# A helical minibinder on a Hymenobacter TNase-like protein

The starting design was a 66-residue minibinder that laid two helices against a TNase-like domain-containing protein from Hymenobacter.

Target sequence: MLTGSSAAAGSPGSGTDEPRTETGRVVRVIDGDTYDVLSGGRLLRVRLTGADAPELGQPYGRQVADSVRRLLTPRQLVALTLQGQDLYGRALATIALLPGTGKLPAVALDSLLVARGWAWAWAPRHKVPRLAAVQQQAQRQGRGLWHCSPAVPPSIWRNLSAAGKRRYASGCPR

Starting design: GEEGEMSEEKKEILRKLAKLMKEFDQREEQAKRQGRPFAPSEEEFQKWLAEFEKLVDELEAVLDAQ

Co-folded model of the target and the binder:
Amino acid sequence: MLTGSSAAAGSPGSGTDEPRTETGRVVRVIDGDTYDVLSGGRLLRVRLTGADAPELGQPYGRQVADSVRRLLTPRQLVALTLQGQDLYGRALATIALLPGTGKLPAVALDSLLVARGWAWAWAPRHKVPRLAAVQQQAQRQGRGLWHCSPAVPPSIWRNLSAAGKRRYASGCPR
Amino acid sequence: GEEGEMSEEKKEILRKLAKLMKEFDQREEQAKRQGRPFAPSEEEFQKWLAEFEKLVDELEAVLDAQ
């Protein structure tokens, strides 16, 4: 009888445990998977989940950041689905590009980045039908970062010593 | 026209991409709710991937023309 009327007591952890979706505009691209988004009257530093772009200091990282900047422009309308916050205060979120206002379909940004060779698919790595196959095709076609041989994922890059980073950087010719 | 940030061409391609992705998302979500893996036929998946890649290429061309 009282099913959904006074939800306050019966709605455990609603603002904390459930993903929230909000609309915003991209105002700055920091690197391939980190952006400043104006949402709800405040500026959020957002870390995209679903994709792992090369870091700015990593081979191809500046090129990806420049390309993502062209894609997102300072005012690209996006939907954010917030999933938490990291230790540096960045909002962890999935991001989808909105073609316009209203109740419109949205385009997953992680899929676009992976398809263009601007990022590796993130965890759960290689979702069975989409991101794994999209990444494989980008690899076969040598798109973006896949023109490097070898292409070292950012998670491995971050854990390399200075000597290891120099070795990897010299091994990404062309 | 005064919204030069996103051309009508980019908007249209994004709409097509969004529709294509939503079709697969809905099937994936249904399978998850039923506790079974999402397993489209190989033919279905290759057709989807070909269209997805075609639209991504069109988007890239529009962005490059800017």
């Amino acid at each position: 009888m009282l099913t959904g009327s006074s939800a306050a007591a019966g709605s455990p952890g609603s603002g904390t445990d459930e993903p929230r979706t909000e609309t915003g505009r991209v105002v700055r691209v920091i690197d391939g998977d980190t952006y400043d988004v104006l949402s709800g009257g405040r500026l959020l530093r957002v870390r995209l989940t679903g994709a792992d772009a090369p870091e700015l200091g990593q081979p191809y990282g500046r090129q990806v950041a420049d390309s993502v900047r062209r894609l997102l422009t300072p005012r690209q309308l996006v939907a954010l689905t917030l999933q938490g916050q990291d230790l540096y205060g960045r909002a962890l979120a999935t991001i989808a590009l909105l073609p316009g206002t209203g109740k419109l379909p949205a385009v997953a940004l992680d899929s676009l980045l992976v398809a263009r060779g601007w990022a590796w698919a993130w965890a759960p790595r290689h979702k069975v039908p989409r991101l794994a196959a999209v990444q494989q095709q980008a690899q076969r076609q040598g798109r973006g970062l896949w023109h490097c041989s070898p292409a070292v994922p950012p998670s491995i890059w971050r854990n390399l010593s200075a000597a290891g980073k120099r070795r990897y950087a010299s091994g990404c010719p062309r | 026209g005064e919204e030069g940030e996103m051309s009508e061409e980019k908007k249209e391609i994004l709409r097509k991409l969004a529709k294509l992705m939503k079709e697969f998302d809905q099937r994936e979500e249904q399978a998850k709710r039923q506790g079974r893996p999402f397993a489209p036929s190989e033919e279905e998946f290759q057709k989807w991937l070909a269209e997805f890649e075609k639209l991504v290429d069109e988007l890239e061309a529009v962005l490059d023309a800017q």

The binder's first helix rested Leu14, Leu17, Ala18 and Met21 on the target loop spanning Pro99 to Ala108, while Asp25 and Glu28 paired with target Arg130. Its second helix set Phe45, Trp48, Leu49, Phe52 and Val56 against the target helices bearing Ala115 and Val134, while Asp57 and Asp64 supplied salt bridges to target Arg143 and Arg70, respectively. Throughout, residues numbered up to 66 are the binder's, and those from 70 upward are the target's.

Every structure and change in binding described here was predicted, not measured. Each candidate carried substitutions chosen by a script and was compared with the running best, initially the starting design.

## The ends of the second helix

The first candidate, p.Phe45Tyr with p.Asp57Asn and p.Leu63Phe, was predicted to be unfavorable for binding. Phe45 had rested on target Arg130 and Ala133, Asp57 had paired with Arg143, and Leu63 had lain against Leu71. The candidate could not be placed reliably, so lost charge and added bulk both remained possible causes.

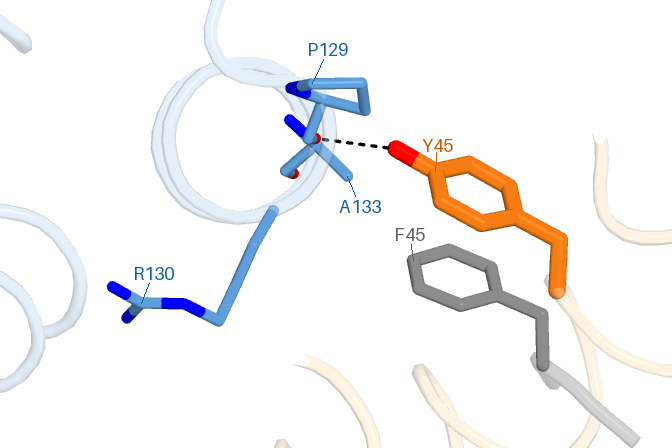
The p.Phe45Tyr substitution, with the old side chain in gray, the new one in orange, and target Pro129, Arg130 and Ala133 in blue. Throughout, dashed lines are the polar contacts of just the one model drawn; the text goes by what most predictions agree on, which may be fewer bonds.

For p.Lys10Glu, p.Glu60Asp and p.Leu63Met, the model reported impaired binding to the target. Lys10 had hydrogen-bonded to target Gln76 and the Leu71 backbone, and glutamate cannot take over lysine's role as a donor. With no dependable structure, that explanation could not be separated from the changes beside Arg116 and Leu71.

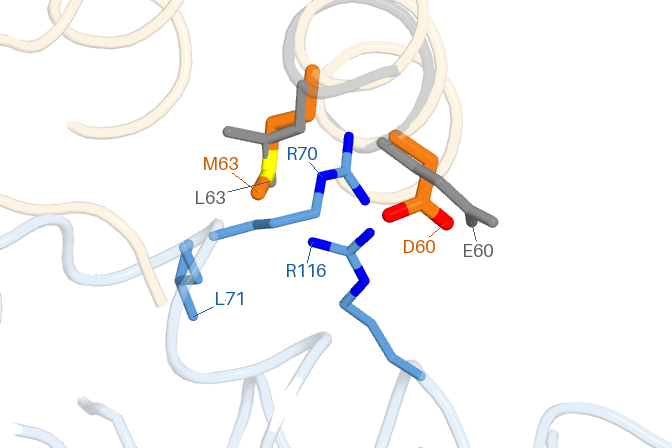
The p.Glu60Asp and p.Leu63Met substitutions, overlaid on the earlier pose near target Arg70, Leu71 and Arg116.

Given p.Phe45Leu alone, the model expected greatly improved binding, and this candidate became the running best. Where phenylalanine had leaned on target Arg130 and Ala133, leucine only grazed Ala133. New contacts appeared elsewhere: binder Met21 reached Arg130, Glu28 reached Pro129, and Trp48 reached Val134. Removing the ring probably let these residues settle more closely.

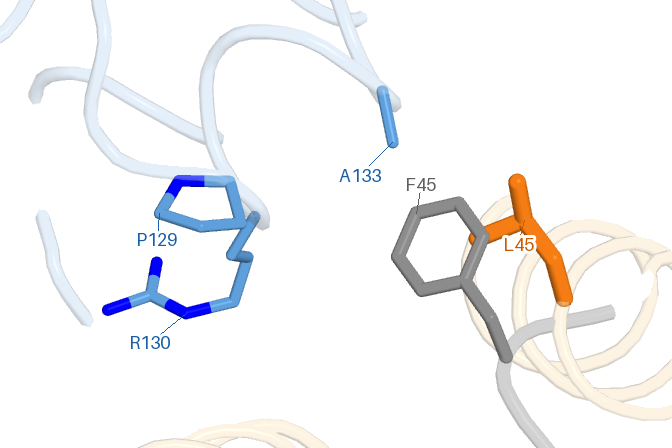
The p.Phe45Leu substitution beside target Pro129, Arg130 and Ala133.

## The Pro99 loop and the target's helical face

The combination of p.Phe24Leu, p.Asp25Tyr and p.Val56Glu was computed to be strongly unfavorable and gave no trustworthy complex. Phe24 had covered target Pro129 and Arg130, Asp25 had formed a salt bridge with Arg130, and Val56 had touched Arg116. Disturbing the surroundings of Arg130 may have been costly, as may placing a charge on the binder's nonpolar face.

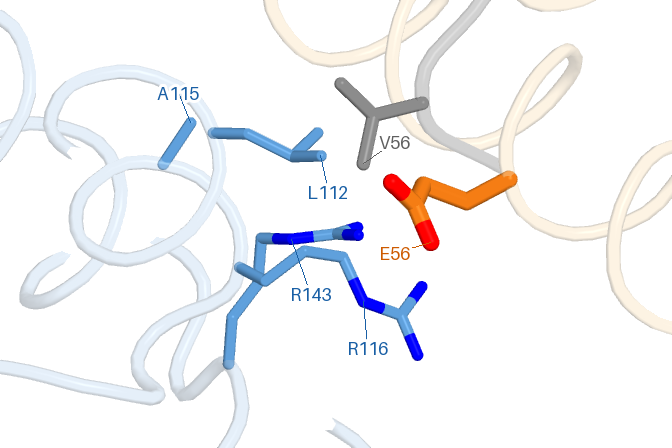
The p.Val56Glu substitution among target Leu112, Ala115, Arg116 and Arg143.

Modelling p.Lys11Gly, p.Leu14Ile and p.Phe38Lys returned severely impaired binding. Ile14 kept leucine's contacts with target Leu97, Pro99 and Val107 and added Leu98, while Gly11 still skimmed Pro99. However, Lys38 gave up phenylalanine's hold on Pro129, and binder Met6 left Pro99. The loss of ring packing against proline, or a helix loosened by glycine, could have contributed.

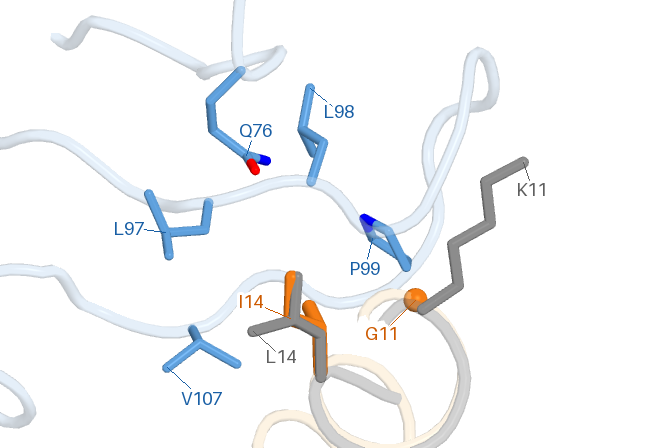
The p.Leu14Ile and p.Lys11Gly substitutions with target Gln76, Leu97, Leu98, Pro99 and Val107.

With p.Lys11Asp and p.Glu53Lys, binding was expected to diminish. Asp11 settled against target Pro99 and gained a hydrogen bond to the Gly100 backbone. Glu53, though, had hydrogen-bonded to Gln137 and Gln141 and paired with Arg143; lysine touched the same residues but brought a positive charge beside the arginine. Repulsion plausibly outweighed the new bond, and binder Met6, Phe24 and Phe38 also lost proline contacts.

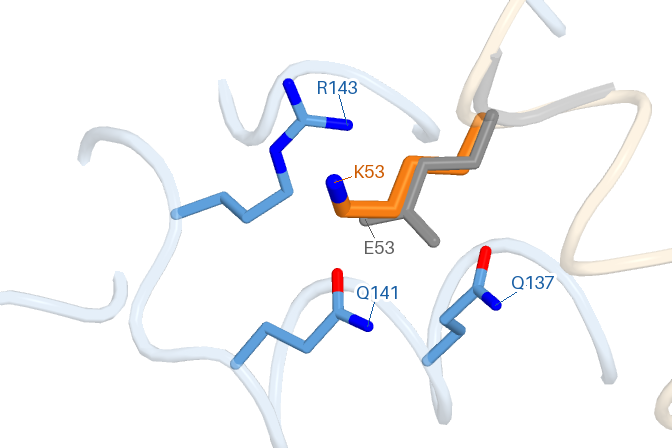
The p.Glu53Lys substitution facing target Gln137, Gln141 and Arg143.

On its own, p.Leu45Gly was predicted to be highly unfavorable and left the binder's placement uncertain. Leu45 had hardly met target Ala133, so lost contact did not explain the result. Glycine, with its flexible backbone, more likely weakened the second helix or removed support within the binder.

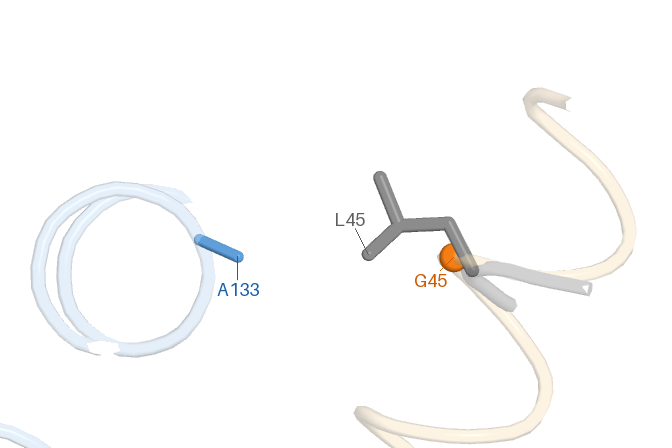
The p.Leu45Gly substitution, overlaid on the earlier pose beside target Ala133.

The model's result for p.Leu14Arg with p.Glu60Asn was greatly impaired binding, without a reliable structure. Leu14 had nestled among target Leu97, Pro99 and Val107, a nonpolar patch that seemed ill suited to arginine. Glu60 had lain against Arg116 and Trp118, making a salt bridge to the former that asparagine could not reproduce. Either substitution might have been responsible.

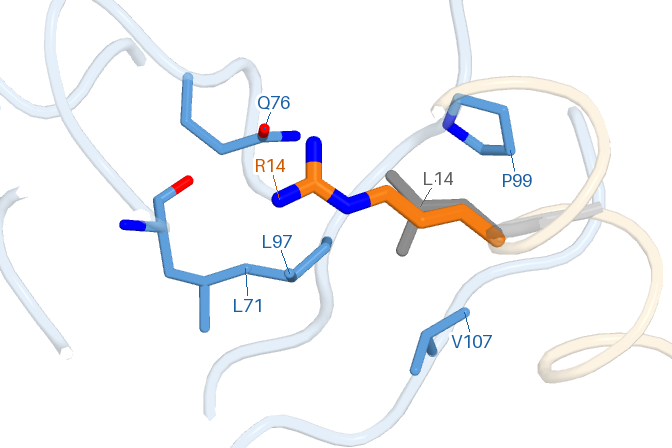
The p.Leu14Arg substitution, overlaid on the earlier pose near target Leu97, Pro99 and Val107.

Given p.Leu14Val, p.Gln46Trp and p.Leu49Tyr, the model expected much diminished binding and found no convincing arrangement. Valine may have been too short for the Pro99 patch. Leu49 had fitted against target Ala133, Val134 and Gln137, with Gln46 just reaching Gln137 and Arg140, so aromatic rings there may have crowded the helix.

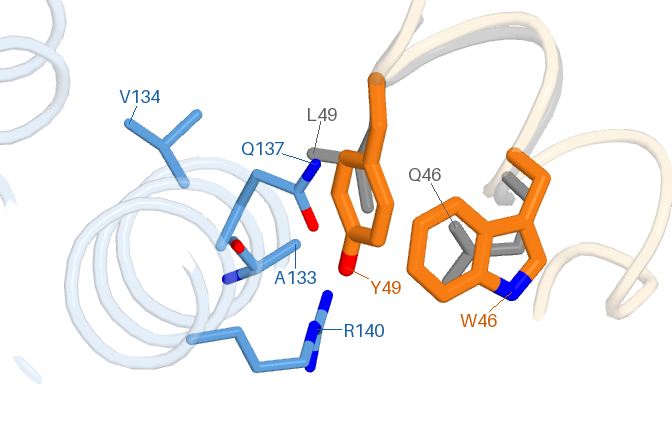
The p.Gln46Trp and p.Leu49Tyr substitutions, overlaid on the earlier pose along target Ala133, Val134, Gln137 and Arg140.

Together, p.Lys11Gln and p.Glu53Met were predicted to be favorable, and both entered the running best. Gln11 lay against target Pro99 and hydrogen-bonded to the Gly100 backbone, although binder Met6 left Pro99. Met53 exchanged glutamate's polar bonds for packing against Ala115, Gln137, Ala138 and Arg143. Because Asp11 had made the same backbone bond in a poorer candidate, nonpolar contact at position 53 was a plausible contributor, but neither substitution was tested alone.

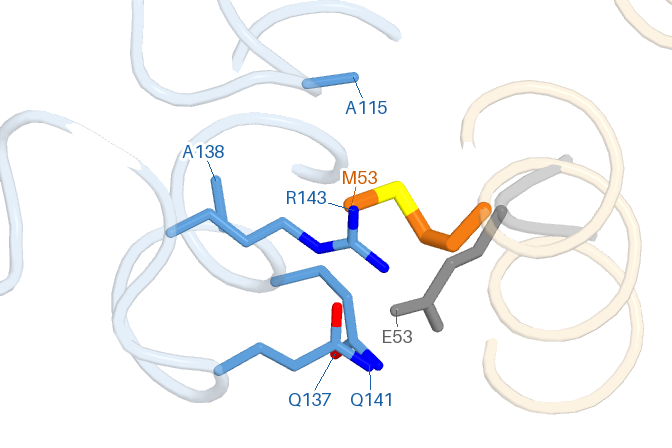
The p.Glu53Met substitution among target Ala115, Gln137, Ala138, Gln141 and Arg143.

## The binder's termini and the surface around Arg116

For p.Leu59Met, p.Glu60Arg and p.Asp64Leu, the model reported sharply impaired binding and no settled complex. Leu59 had touched target Leu112, Glu60 had by now only brushed Arg116, and Asp64 had paired with Arg70. Removing both acids while adding a positive charge probably suited this arginine-rich surface poorly.

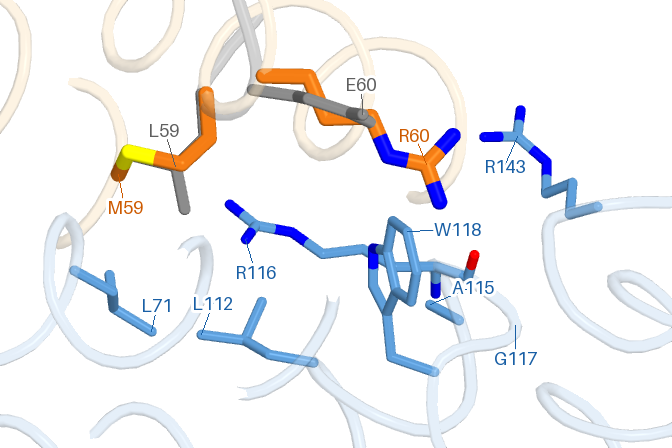
The p.Glu60Arg and p.Leu59Met substitutions, overlaid on the earlier pose near target Leu112, Arg116, Trp118 and Arg143.

With p.Gly4Glu, binding was expected to be essentially unaltered, and the substitution was not retained. Neither residue made lasting contact with the target, consistent with a position outside the interface.

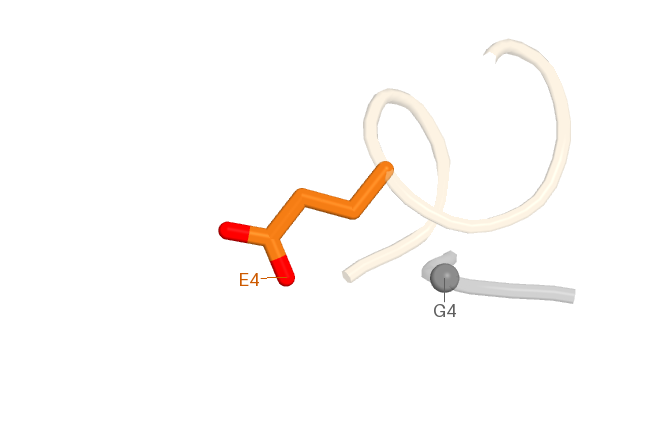
The p.Gly4Glu substitution, with no target residue near enough to be drawn.

The set p.Ser7Glu, p.Ala18Gly and p.Val56Leu was computed to be favorable and became the running best. Leu56 kept valine's partners, target Ala115 and Arg116, perhaps filling the space better. Gly18 sat more lightly on Pro105 and Ala106 than alanine had, and Glu7 just reached Arg75 and Gln76. Elsewhere, binder Glu3 gained a salt bridge to Arg75, Gln11 a hydrogen bond to Gln76, and Phe52 contact with Ala115. Packing lapsed between Gln11 and Pro99, Met53 and Arg143, and Leu59 and Leu112. The benefit could not be assigned to one substitution.

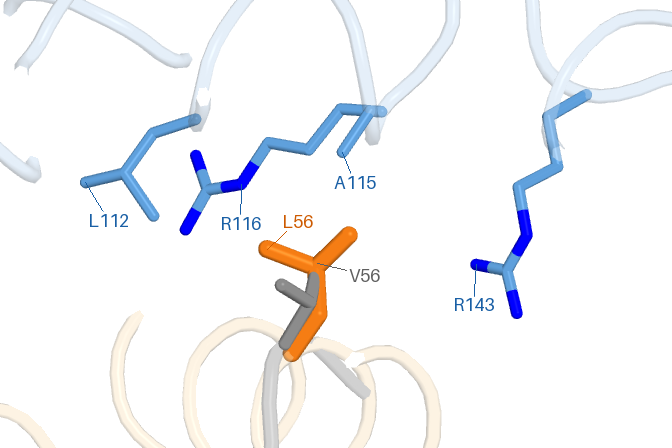
The p.Val56Leu substitution among target Leu112, Ala115, Arg116 and Arg143.

## The nonpolar face of the second helix and its neighbors

Modelling p.Leu49Val with p.Asp57Thr returned impaired binding. Val49 kept target Ala133 and Gln137 but no longer reached Val134, and Thr57 offered Arg143 a hydrogen bond in place of a salt bridge. Binder Met53 also lost Val134, Glu28 lost Pro129, and Glu3 lost its pairing with Arg75. New contacts, including a salt bridge from Glu60 to Arg143, apparently did not compensate.

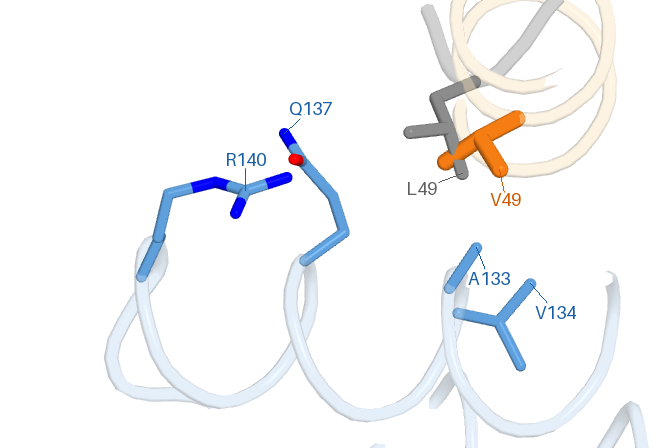
The p.Leu49Val substitution beside target Ala133, Val134, Gln137 and Arg140.

Given p.Trp48Glu, p.Leu56Pro and p.Leu63Ile, the model expected greatly diminished binding and could not seat the binder with confidence. Trp48 had spanned target Arg130 and Val134, Leu56 had met Ala115 and Arg116, and Leu63 had rested on Arg70 and Leu71. Proline interrupts helical hydrogen bonding, which made it a likely cause alongside the loss of tryptophan's broad ring.

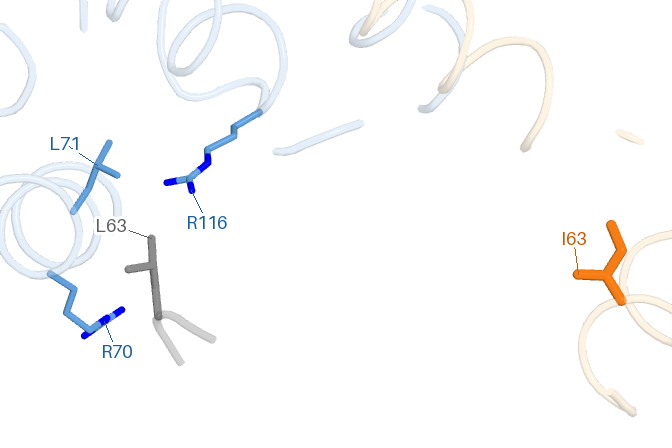
The p.Leu63Ile substitution, overlaid on the earlier pose near target Arg70, Leu71 and Arg116.

The combination of p.Leu45Gln, p.Met53Phe and p.Gln66His was predicted to be about neutral and was not carried forward. Gln45 grazed target Ala133 as leucine had, and His66 lost a marginal contact with Arg70. Phe53 retained methionine's contacts with Ala115, Val134 and Gln137 and added Arg143, suggesting that this site accepted more than one large nonpolar side chain.

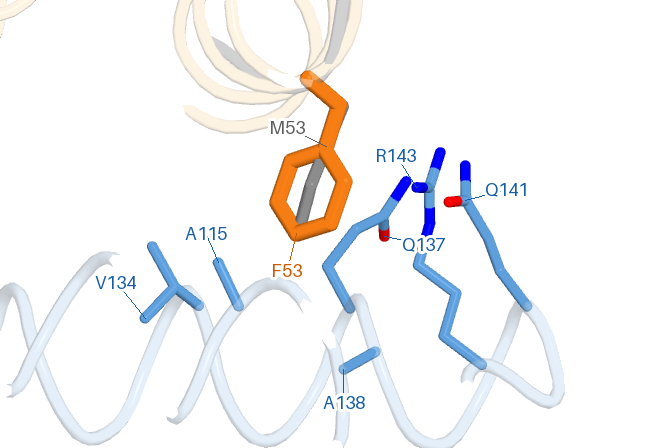
The p.Met53Phe substitution among target Ala115, Val134, Gln137 and Arg143.

For p.Glu3Gln, p.Gly18Ala and p.Glu60Leu, the model reported essentially unaltered binding, and the running best stood. Salt bridges to target Arg75 and Arg116 disappeared, but Ala18 regained packing against Pro105 and Ala106, and Leu60 lay on Arg116 and Trp118. Nonpolar gains may have balanced the electrostatic losses, or none of these contacts mattered much.

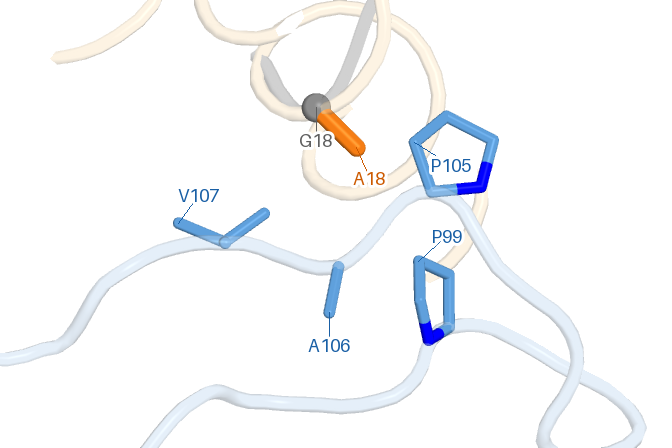
The p.Gly18Ala substitution beside target Pro99, Pro105, Ala106 and Val107.

With p.Gly18Glu and p.Leu56Lys, binding was expected to fall steeply, and no credible complex emerged. Gly18 had sat near target Pro105, Ala106 and Val107, where glutamate may have lacked room. Lysine replaced the leucine that had covered Ala115 and Arg116, presumably bringing like charges together at a nonpolar contact.

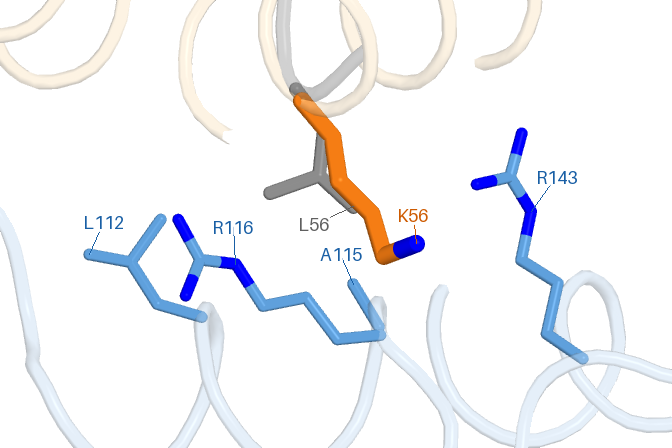
The p.Leu56Lys substitution, overlaid on the earlier pose near target Leu112, Ala115, Arg116 and Arg143.

## The interface as a whole

The best design overall carried p.Ser7Glu, p.Lys11Gln, p.Ala18Gly, p.Phe45Leu, p.Glu53Met and p.Val56Leu. It was predicted to bind far better than the starting design, and its interface was modelled with confidence.

Final design: GEEGEMEEEKQEILRKLGKLMKEFDQREEQAKRQGRPFAPSEEELQKWLAEFMKLLDELEAVLDAQ

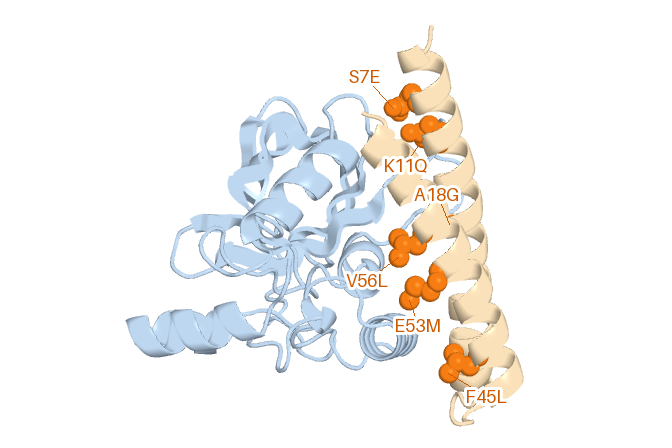
The final complex, with the target in pale blue, the binder in pale orange, and side chains differing from the start as orange spheres.

The predictions favored a binder that covered two largely nonpolar surfaces. Leu14, Leu17 and Met21 lined the target loop around Pro99 and Val107, while Trp48, Leu49, Phe52, methionine or phenylalanine at 53, and Leu56 lined the helices around Ala115 and Val134. Phe24 and Phe38 covered target Pro129. At the edges, the favored design set Asp25, Asp57 and Asp64 opposite target Arg130, Arg143 and Arg70, and offered hydrogen bonds from Lys10 and Gln11. Position 60 appeared to accept glutamate or leucine, and position 18 glycine or alanine.

The clearest preference was for a medium-sized side chain at binder position 45, where leucine was predicted to far outperform both phenylalanine and glycine, and glutamine seemed tolerated. The other lessons came from combined substitutions and were less certain. There the predictions favored avoiding charge at positions 14, 18 and 56, positive residues at 53 and 60 beside the target's arginines, shorter or bulkier replacements for Leu49, and proline within the second helix.